# Substitutions in a nanobody against peptide deformylase

The target is peptide deformylase from the Rhizobium/Agrobacterium group, an enzyme that removes the formyl group from newly made proteins.

Target sequence: MTVRKIVSSLNRMLRQRSALVSLEDRTIGALVKDMLDTMYAAGGLGLAAVQIGVLKQVIVVDLSGGVPPSPQIFINPEVIEASGEQVVFREGCLSLPGVMVNVKRPANVHVRYRSIDGEVSEIMAHGLLAICLQHEIDHLDGVLITDHVSPEEF

Starting nanobody sequence: EVQLVESGGGVVQPGRSLRLSCAASGFSISSYNMHWVRQAPGKGLEWIGNILYFDYKLYNPSLKSLVTISRDDSTNTLYLQMNSLRAEDTAIYYCARSDKKFFYRFDFDYWGKGTLVTVSS

Predicted starting complex, target first:
Amino acid sequence: MTVRKIVSSLNRMLRQRSALVSLEDRTIGALVKDMLDTMYAAGGLGLAAVQIGVLKQVIVVDLSGGVPPSPQIFINPEVIEASGEQVVFREGCLSLPGVMVNVKRPANVHVRYRSIDGEVSEIMAHGLLAICLQHEIDHLDGVLITDHVSPEEF
Amino acid sequence: EVQLVESGGGVVQPGRSLRLSCAASGFSISSYNMHWVRQAPGKGLEWIGNILYFDYKLYNPSLKSLVTISRDDSTNTLYLQMNSLRAEDTAIYYCARSDKKFFYRFDFDYWGKGTLVTVSS
């Protein structure tokens, strides 16, 4: 079990674009384990590798909210289509403790990604999963929730 | 073709340890997420823990100090080590398989028939 330090939003690393992961990268298994340990210890629903200081396109998500847990791993995730329909959700971020922002996002997204065993997969994400995937993919592009402005934030 | 066969159950005294086995056939346990679940008499299913296909373990928080899950890929066998057994640990113990990609809990596609553990003096 290795809980890593979560990088603060004041750290300029969070503004850098994360690198694509090659199929030959043998460090991804250990990275994913560290990310899951860190996410669960912090009580988060998702985590991007840059939030523990690693500039690689890896995210982990667990929306189960209970027992059993249901972790999901997305490598090199890409939103290939987003709905015109939008929703507003009040989001927090482990790199911004105590900060909550109303964020407007596409309600549904089509995401292409690679699983940890190398298989290319796609998912049509809705609801909380769509919000969480877009949040974590933003981190891979150096985008934070504070970069978003929602009319309902008033 | 997929089969899961639990073994190692029986009558055991309180305070003792017991290791259960789950022999898998028809698939490689290293390619799936594997779970232990139990059902005490007159109660619902209780998830004990799992080992994911990339060798990551998760446990029910209420049982975490009492159990250890492991697997042996060379024998295609899943194990549950239980320590300091109590009467409330009397249950049928099942191993179960879930797909690598599952988005909802309790989406197990194959179950064993279970092995009975009775904790009594």
């Amino acid at each position: 079990m290795t809980v890593r330090k979560i990088v603060s939003s004041l750290n300029r690393m969070l503004r850098q674009r994360s690198a694509l992961v090659s199929l030959e990268d043998r460090t991804i298994g250990a990275l994913v384990k560290d990310m899951l340990d860190t996410m669960y210890a912090a009580g988060g629903l998702g985590l991007a590798a840059v939030q523990i200081g690693v500039l690689k396109q890896v995210i982990v998500v667990d929306l189960s909210g209970g027992v059993p847990p249901s972790p999901q791993i997305f490598i090199n995730p890409e939103v290939i289509e987003a709905s015109g329909e939008q929703v507003v959700f009040r989001e927090g971020c482990l790199s911004l403790p105590g900060v909550m922002v109303n964020v407007k996002r596409p309600a549904n997204v089509h995401v292409r990604y690679r699983s940890i065993d190398g298989e290319v997969s796609e998912i049509m994400a809705h609801g909380l999963l769509a919000i969480c995937l877009q949040h974590e993919i933003d981190h891979l592009d150096g985008v934070l929730i504070t970069d978003h402005v929602s009319p309902e934030e008033f | 073709e997929v089969q899961l066969v639990e073994s190692g159950g029986g009558v055991v005294q309180p305070g003792r340890s017991l290791r259960l086995s789950c022999a898998a056939s028809g698939f490689s346990i290293s390619s799936y997420n594997m779970h232990w679940v139990r059902q005490a008499p007159g109660k619902g299913l209780e998830w004990i823990g799992n080992i994911l296909y990339f060798d990551y373990k998760l446990y029910n928080p209420s049982l975490k100090s009492l159990v250890t899950i492991s697997r042996d890929d060379s024998t295609n066998t899943l194990y549950l080590q239980m320590n300091s057994l109590r009467a409330e640990d009397t249950a049928i113990y099942y191993c179960a398989r879930s797909d690598k990609k599952f988005f909802y809990r309790f989406d197990f596609d194959y179950w064993g028939k279970g092995t009975l553990v009775t904790v009594s003096s």

The target site spans a helical face (V32, K33, L36, D37, Y40), a proline-rich loop (S64 to P71), strand residues including Q72, I73, E119 and S121, and a loop carrying I116 and D117.

All structures here are predicted, and every outcome comes from scoring their interfaces, with nothing measured. Each trial alters the parent, the best design so far. Substituted positions always belong to the binder.

## Trial 1: K to V at position 101

What does a short, branched side chain do at this CDR3 position?

Prediction: The variant scores far below the parent and is set aside. Binder K101 hydrogen bonds to target S121, which valine's side chain cannot do. The variant cannot be placed reliably on the target, so the cause remains uncertain.

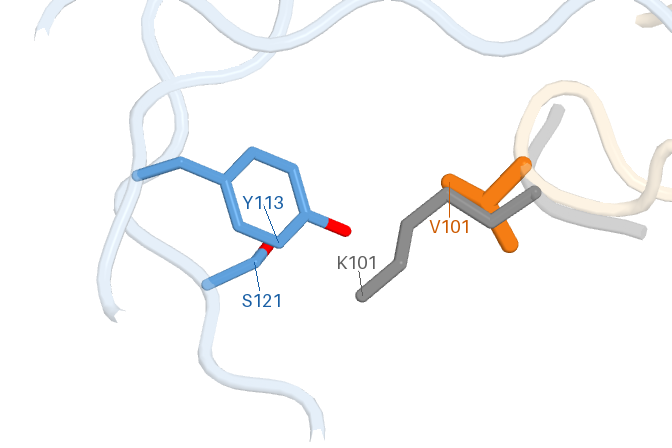
K (gray) to V (orange) at position 101, overlaid on the parent's pose, with target Y113 and S121 in blue. Here and below, any dashes link polar atoms that lie close in one sampled model; the text goes by what most predictions agree on, which may be fewer bonds.

## Trial 2: F to G at position 103 and R to P at position 105

What follows when two large CDR3 residues shrink?

Prediction: The pair is predicted to stabilize the complex greatly and is carried forward. Position 103 exchanges packing against target Q72 and I123 for a backbone hydrogen bond to S70. Position 105 keeps target P68 but gives up S64 and V67, while binder F102 gains contact with target Q72. The loop may settle better with less bulk, though this trial cannot apportion the credit.

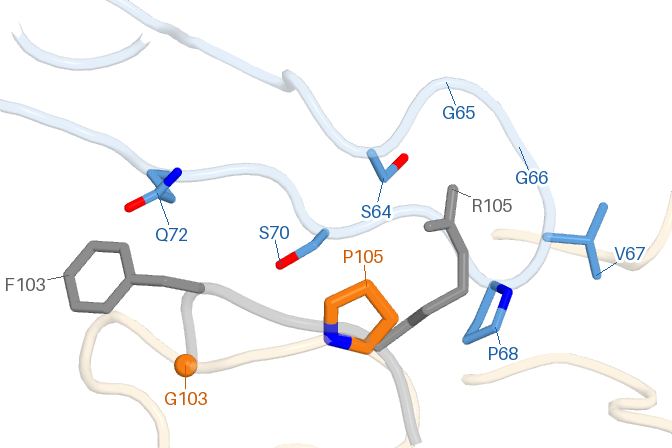
F to G at position 103 and R to P at position 105, with target S64, V67, P68, S70 and Q72.

## Trial 3: F to S at position 102

How does a small polar residue compare with this aromatic ring?

Prediction: Serine scores above the parent and is kept. The ring lies against target Q72, I123 and L129, whereas serine only grazes P71 and Q72. Binder G103 loses its hydrogen bond, but binder Y53 gains one to the target I116 backbone, and binder K100 adds a salt bridge to target E119. These gains may outweigh the lost packing.

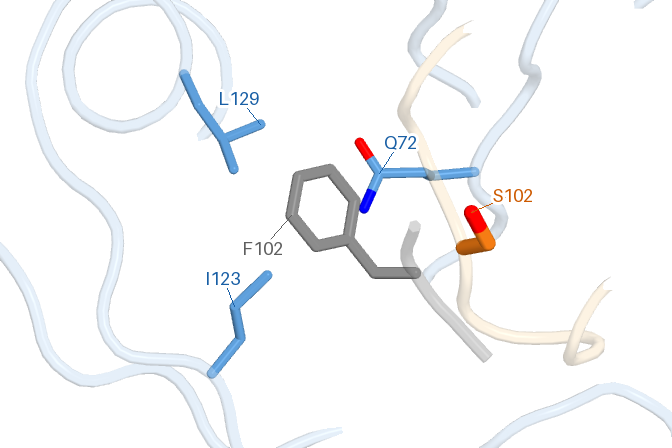
F to S at position 102, with target Q72, I123 and L129.

## Trial 4: K to G at position 101

What happens without this side chain?

Prediction: The substitution is predicted to be deleterious, and the parent stays. Lysine lightly touches target Q72, Y113, E119 and S121, while glycine makes a backbone hydrogen bond to Q72. Together with valine's result, this suggests that a long, positive side chain suits the neighborhood of E119.

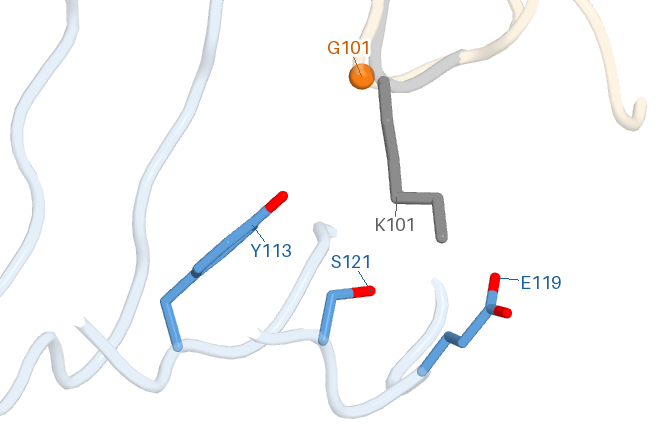
K to G at position 101, with target Y113, E119 and S121.

## Trial 5: P to E at position 105

How does an acidic residue fare beside the target's proline-rich loop?

Prediction: Glutamate scores below the parent and is dropped. Both residues contact target P68. Elsewhere, hydrogen bonds form to target S121 and S70, but binder Y53 loses its bond to target I116, and binder F54 loses target K33. Proline's rigidity may help position the wider interface.

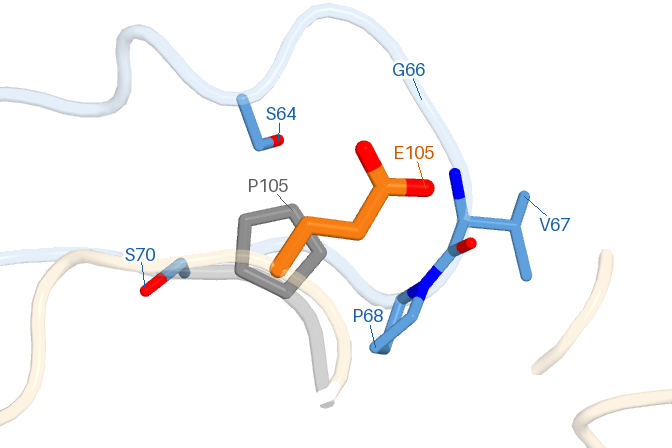
P to E at position 105, with target S64, V67, P68 and S70.

## Trial 6: L to M at position 58

What comes of exchanging one hydrophobic residue for another in CDR2?

Prediction: Methionine is predicted to be beneficial and joins the parent. Both residues rest against target Y40, P69 and P71, and binder Y56 loses its hydrogen bond to the target D37 backbone. The contacts do not explain the gain, although a flexible, unbranched chain may fit these rings better.

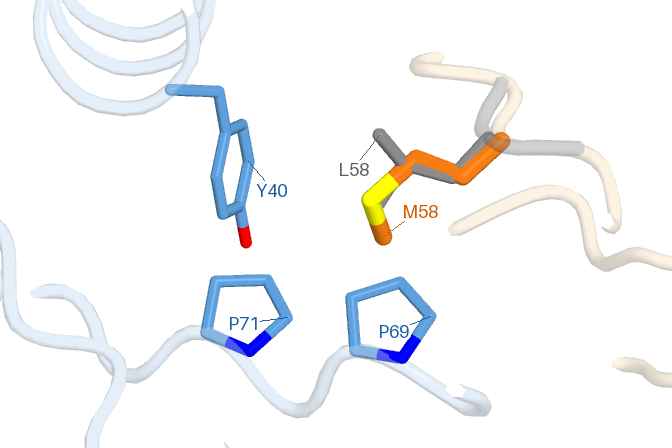
L to M at position 58, with target Y40, P69 and P71.

## Trial 7: G to F at position 103

What if phenylalanine returns here on its own?

Prediction: It is predicted to destabilize the complex, so glycine stays. Glycine only brushes target S70 and Q72. Phenylalanine makes a backbone hydrogen bond to S70 and packs against Q72 and L129, while binder K101 and S102 gain polar contacts. However, binder P105 loses target S64. The added contacts may come at the cost of a loop shape that glycine permits.

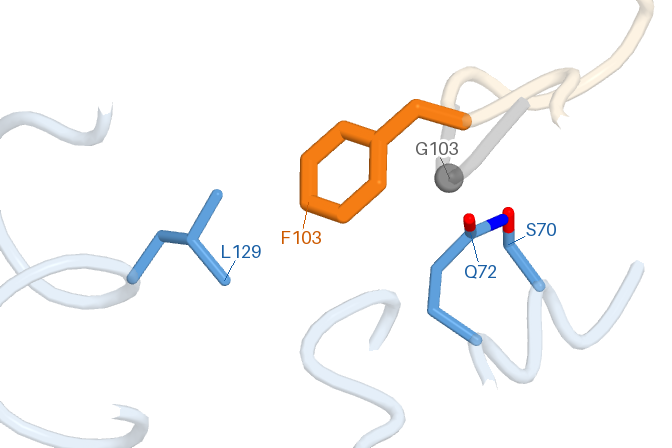
G to F at position 103, with target S70, Q72 and L129.

## Trial 8: F to Y at position 54

What does adding a hydroxyl to this CDR2 ring do?

Prediction: Tyrosine scores below the parent and is not kept. Both rings meet target V32, L36, I73 and I116, while packing against K33 gives way to a backbone hydrogen bond. A hydroxyl is probably costly to bury in such a nonpolar patch.

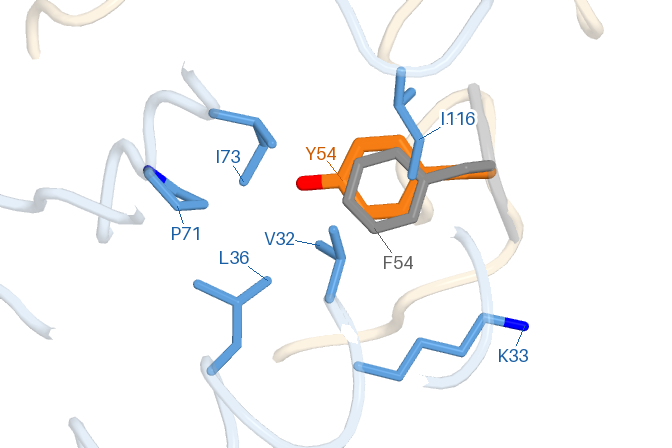
F to Y at position 54, with target V32, K33, L36, I73 and I116.

## Trial 9: N to Y at position 50 and G to R at position 103

What happens when two lightly engaged positions receive large side chains?

Prediction: The pair is predicted to be strongly deleterious and is discarded. Position 50 goes from skimming target P69 to packing against P68 and P69 and hydrogen bonding to the P69 backbone. Arginine presses on target Q72, which glycine hardly reaches. Meanwhile, binder M58 loses target P71, and binder P105 loses target S64 and P68. Either newcomer may be crowding out existing contacts.

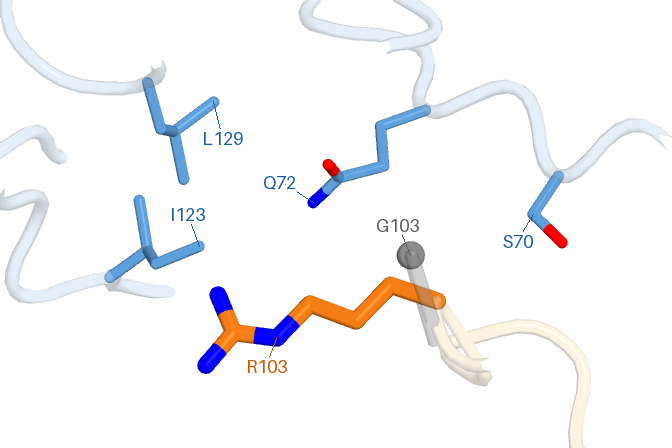
G to R at position 103, with target S70, Q72, I123 and L129.

## Trial 10: K to G at position 100

How does the complex respond to removing this CDR3 side chain?

Prediction: Glycine scores far below the parent, which is retained. Lysine forms salt bridges with target D117 and E119, whereas glycine has only a glancing contact with P71. Lost charge pairing is the likely cause.

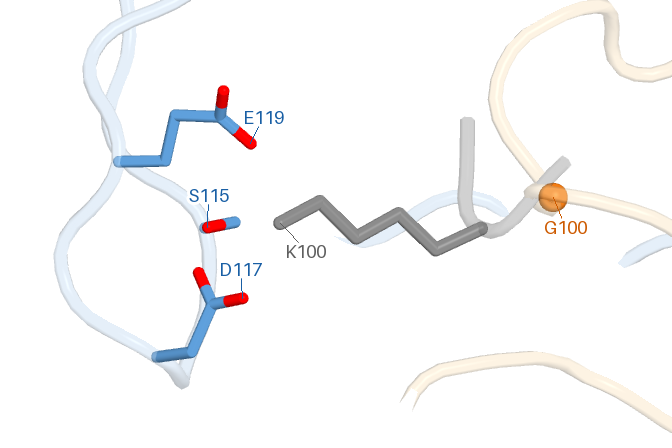
K to G at position 100, with target S115, D117 and E119.

## Trial 11: K to N at position 100

How does a neutral polar residue fare at the same position?

Prediction: Asparagine is predicted to destabilize the complex greatly, so lysine remains. A hydrogen bond to target D117 replaces the salt bridges. Binder K101 now pairs with target D117, and binder P105 loses target S64. Both results at position 100 suggest a need for lysine's charge and reach that its neighbor cannot meet.

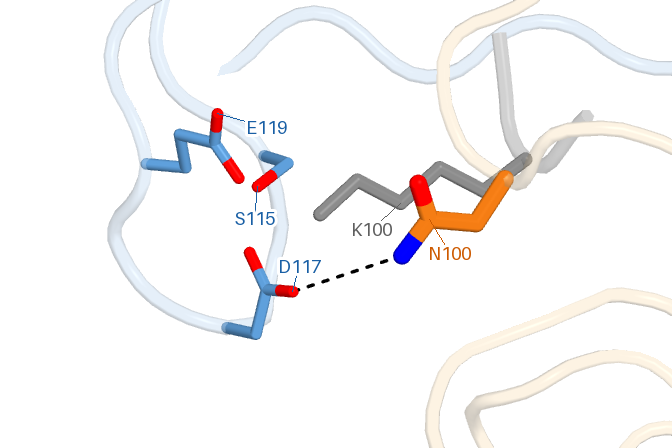
K to N at position 100, with target S115, D117 and E119.

## Trial 12: Y to V at position 56 and S to T at position 102

What is the effect of placing branched residues in CDR2 and CDR3?

Prediction: This variant scores far below the parent and is dropped. Tyrosine lies along target K33, L36 and D37 and hydrogen bonds to D37, while valine reaches only K33. Binder F54 also loses target K33 and L36, though binder K101 gains a salt bridge to target E119. Threonine, like serine, scarcely meets target P71 and Q72. The lost helix contacts seem the likelier cause, but neither substitution is tested alone.

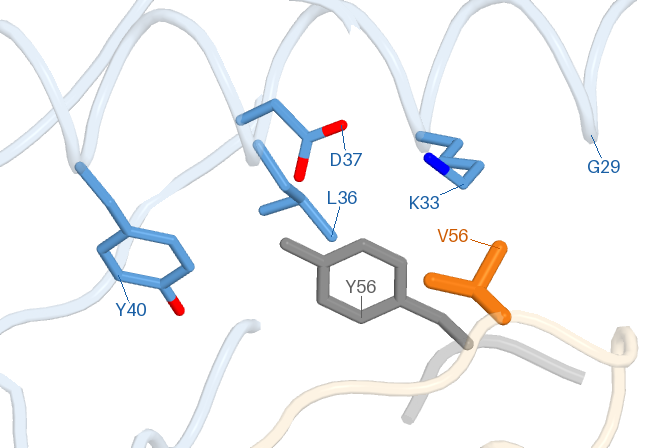
Y to V at position 56, with target K33, L36, D37 and Y40.

## Trial 13: N to P at position 50 and Y to F at position 56

What if CDR2 gains a proline and sheds a hydroxyl?

Prediction: The combination is predicted to be deleterious, leaving the parent in place. Proline sits more closely against target P69 than asparagine does. Phenylalanine keeps target K33 and L36 and adds Y40, but loses D37 and its hydrogen bond. Target P71 passes from binder M58 to L52, and binder W47 loses target V67. The missing bond, a reshaped loop or both could be responsible.

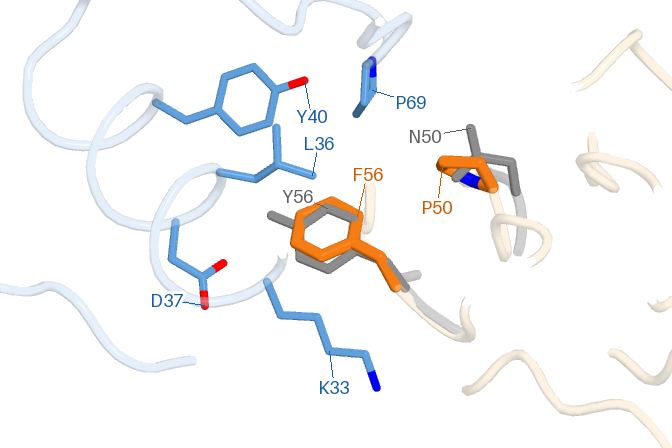
N to P at position 50 and Y to F at position 56, with target K33, L36, D37, Y40 and P69.

## Trial 14: G to A at position 103 and F to M at position 106

How do an added methyl group and a flexible hydrophobic chain affect CDR3?

Prediction: Together they score below the parent and are not adopted. Alanine turns glycine's faint contacts into a backbone hydrogen bond to target S70 and packing against Q72. Methionine keeps phenylalanine's contact with target P68. Binder P105 loses target S64, as in trials 7 and 9, suggesting that a side chain at 103 shifts the loop, although methionine may also contribute.

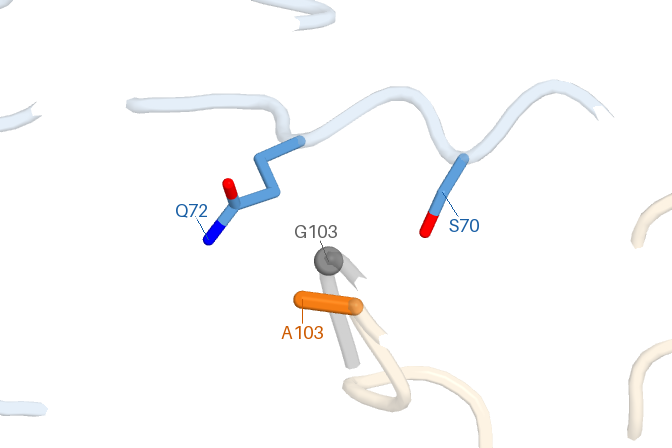
G to A at position 103, with target S70 and Q72.

## Trial 15: M to N at position 58 and F to W at position 106

What do an amide and a larger ring do against the target's prolines?

Prediction: They are predicted to destabilize the complex, and the parent stands. Of methionine's target partners Y40, P69 and P71, asparagine retains only P69, though binder Y56 picks up target Y40. Tryptophan contacts target P68 as phenylalanine does. Reduced hydrophobic coverage at 58 is a plausible cause, but tryptophan's effect cannot be separated.

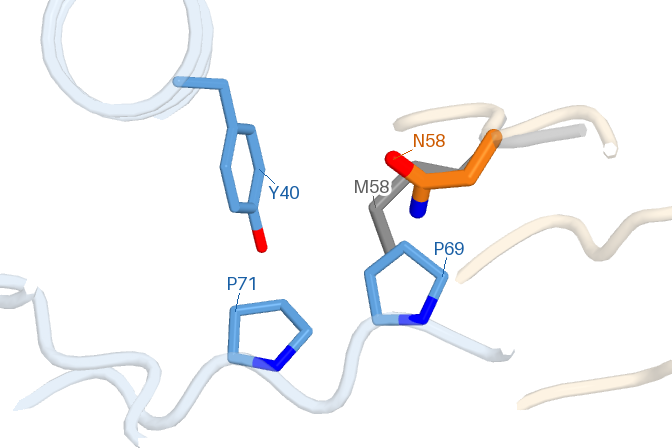
M to N at position 58, with target Y40, P69 and P71.

## Trial 16: K to Y at position 101 and P to N at position 105

How does CDR3 fare with these two uncharged hydrogen bond donors?

Prediction: The variant scores below the parent and is set aside. Tyrosine replaces lysine's light contacts with packing against target S115 and a hydrogen bond to E119. Asparagine merely grazes target P68, where proline fits against both S64 and P68. Losing the charge, the proline or both may outweigh tyrosine's new contacts.

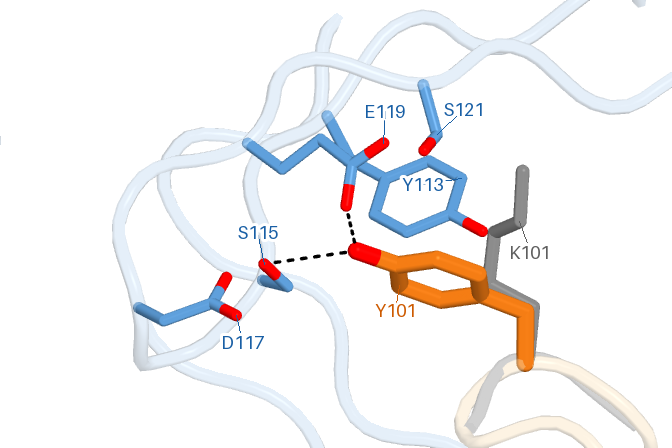
K to Y at position 101, with target Y113, S115, D117, E119 and S121.

## Trial 17: P to L at position 105

What happens when a larger nonpolar residue replaces proline?

Prediction: Leucine is predicted to be strongly deleterious, so proline stays. Contact with target P68 persists, but S64 is lost, while binder G103 gains a backbone hydrogen bond to target S70. Alongside the glutamate and asparagine variants, this suggests that proline's compact, constrained shape matters more than hydrophobicity alone.

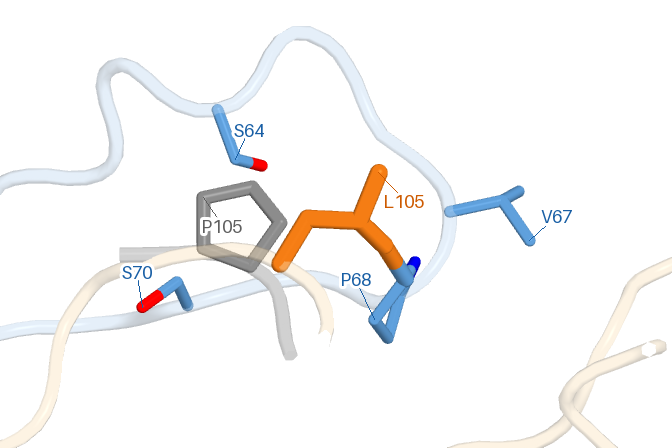
P to L at position 105, with target S64, V67, P68 and S70.

## The best design

The variant from trial 6 is the overall best and scores far above the start. It carries L to M at position 58, F to S at position 102, F to G at position 103 and R to P at position 105, and its interface is predicted with confidence.

Final sequence: EVQLVESGGGVVQPGRSLRLSCAASGFSISSYNMHWVRQAPGKGLEWIGNILYFDYKMYNPSLKSLVTISRDDSTNTLYLQMNSLRAEDTAIYYCARSDKKSGYPFDFDYWGKGTLVTVSS

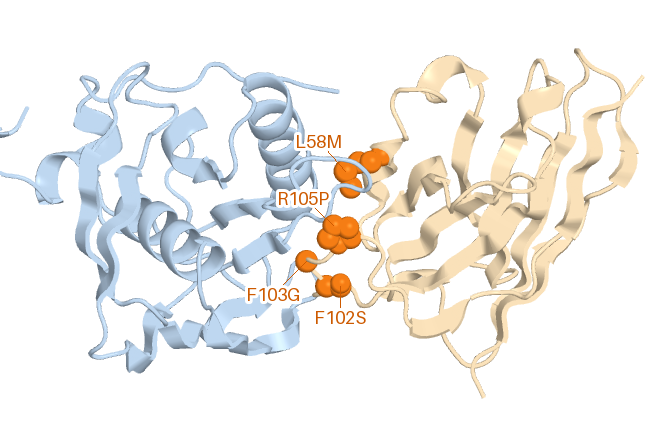
The final complex, with the target in pale blue, the binder in pale orange and side chains that differ from the start as orange spheres.

## What this target wants from a binder

At target D117 and E119, the predictions favor a long, positive side chain at binder position 100, with another lysine preferred at 101. Nearby, binder Y53 hydrogen bonds to the target I116 backbone, though no alternative is tested.

On the target helix, they favor aromatic residues: nonpolar F54 in the hydrophobic patch and, judging from paired substitutions, Y56 with its hydrogen bond to target D37. Along the target's proline-rich loop, binder W47, M58, P105 and F106 supply a nonpolar surface, with direct support for methionine at 58 and proline at 105.

Within CDR3, the predictions favor small residues, serine at 102 and glycine at 103, even though both make little contact. They argue against bulk at those positions, removing either lysine, adding a hydroxyl at 54 or replacing the proline at 105. Extra contacts alone are a poor guide, since several variants gain them and still score below the parent.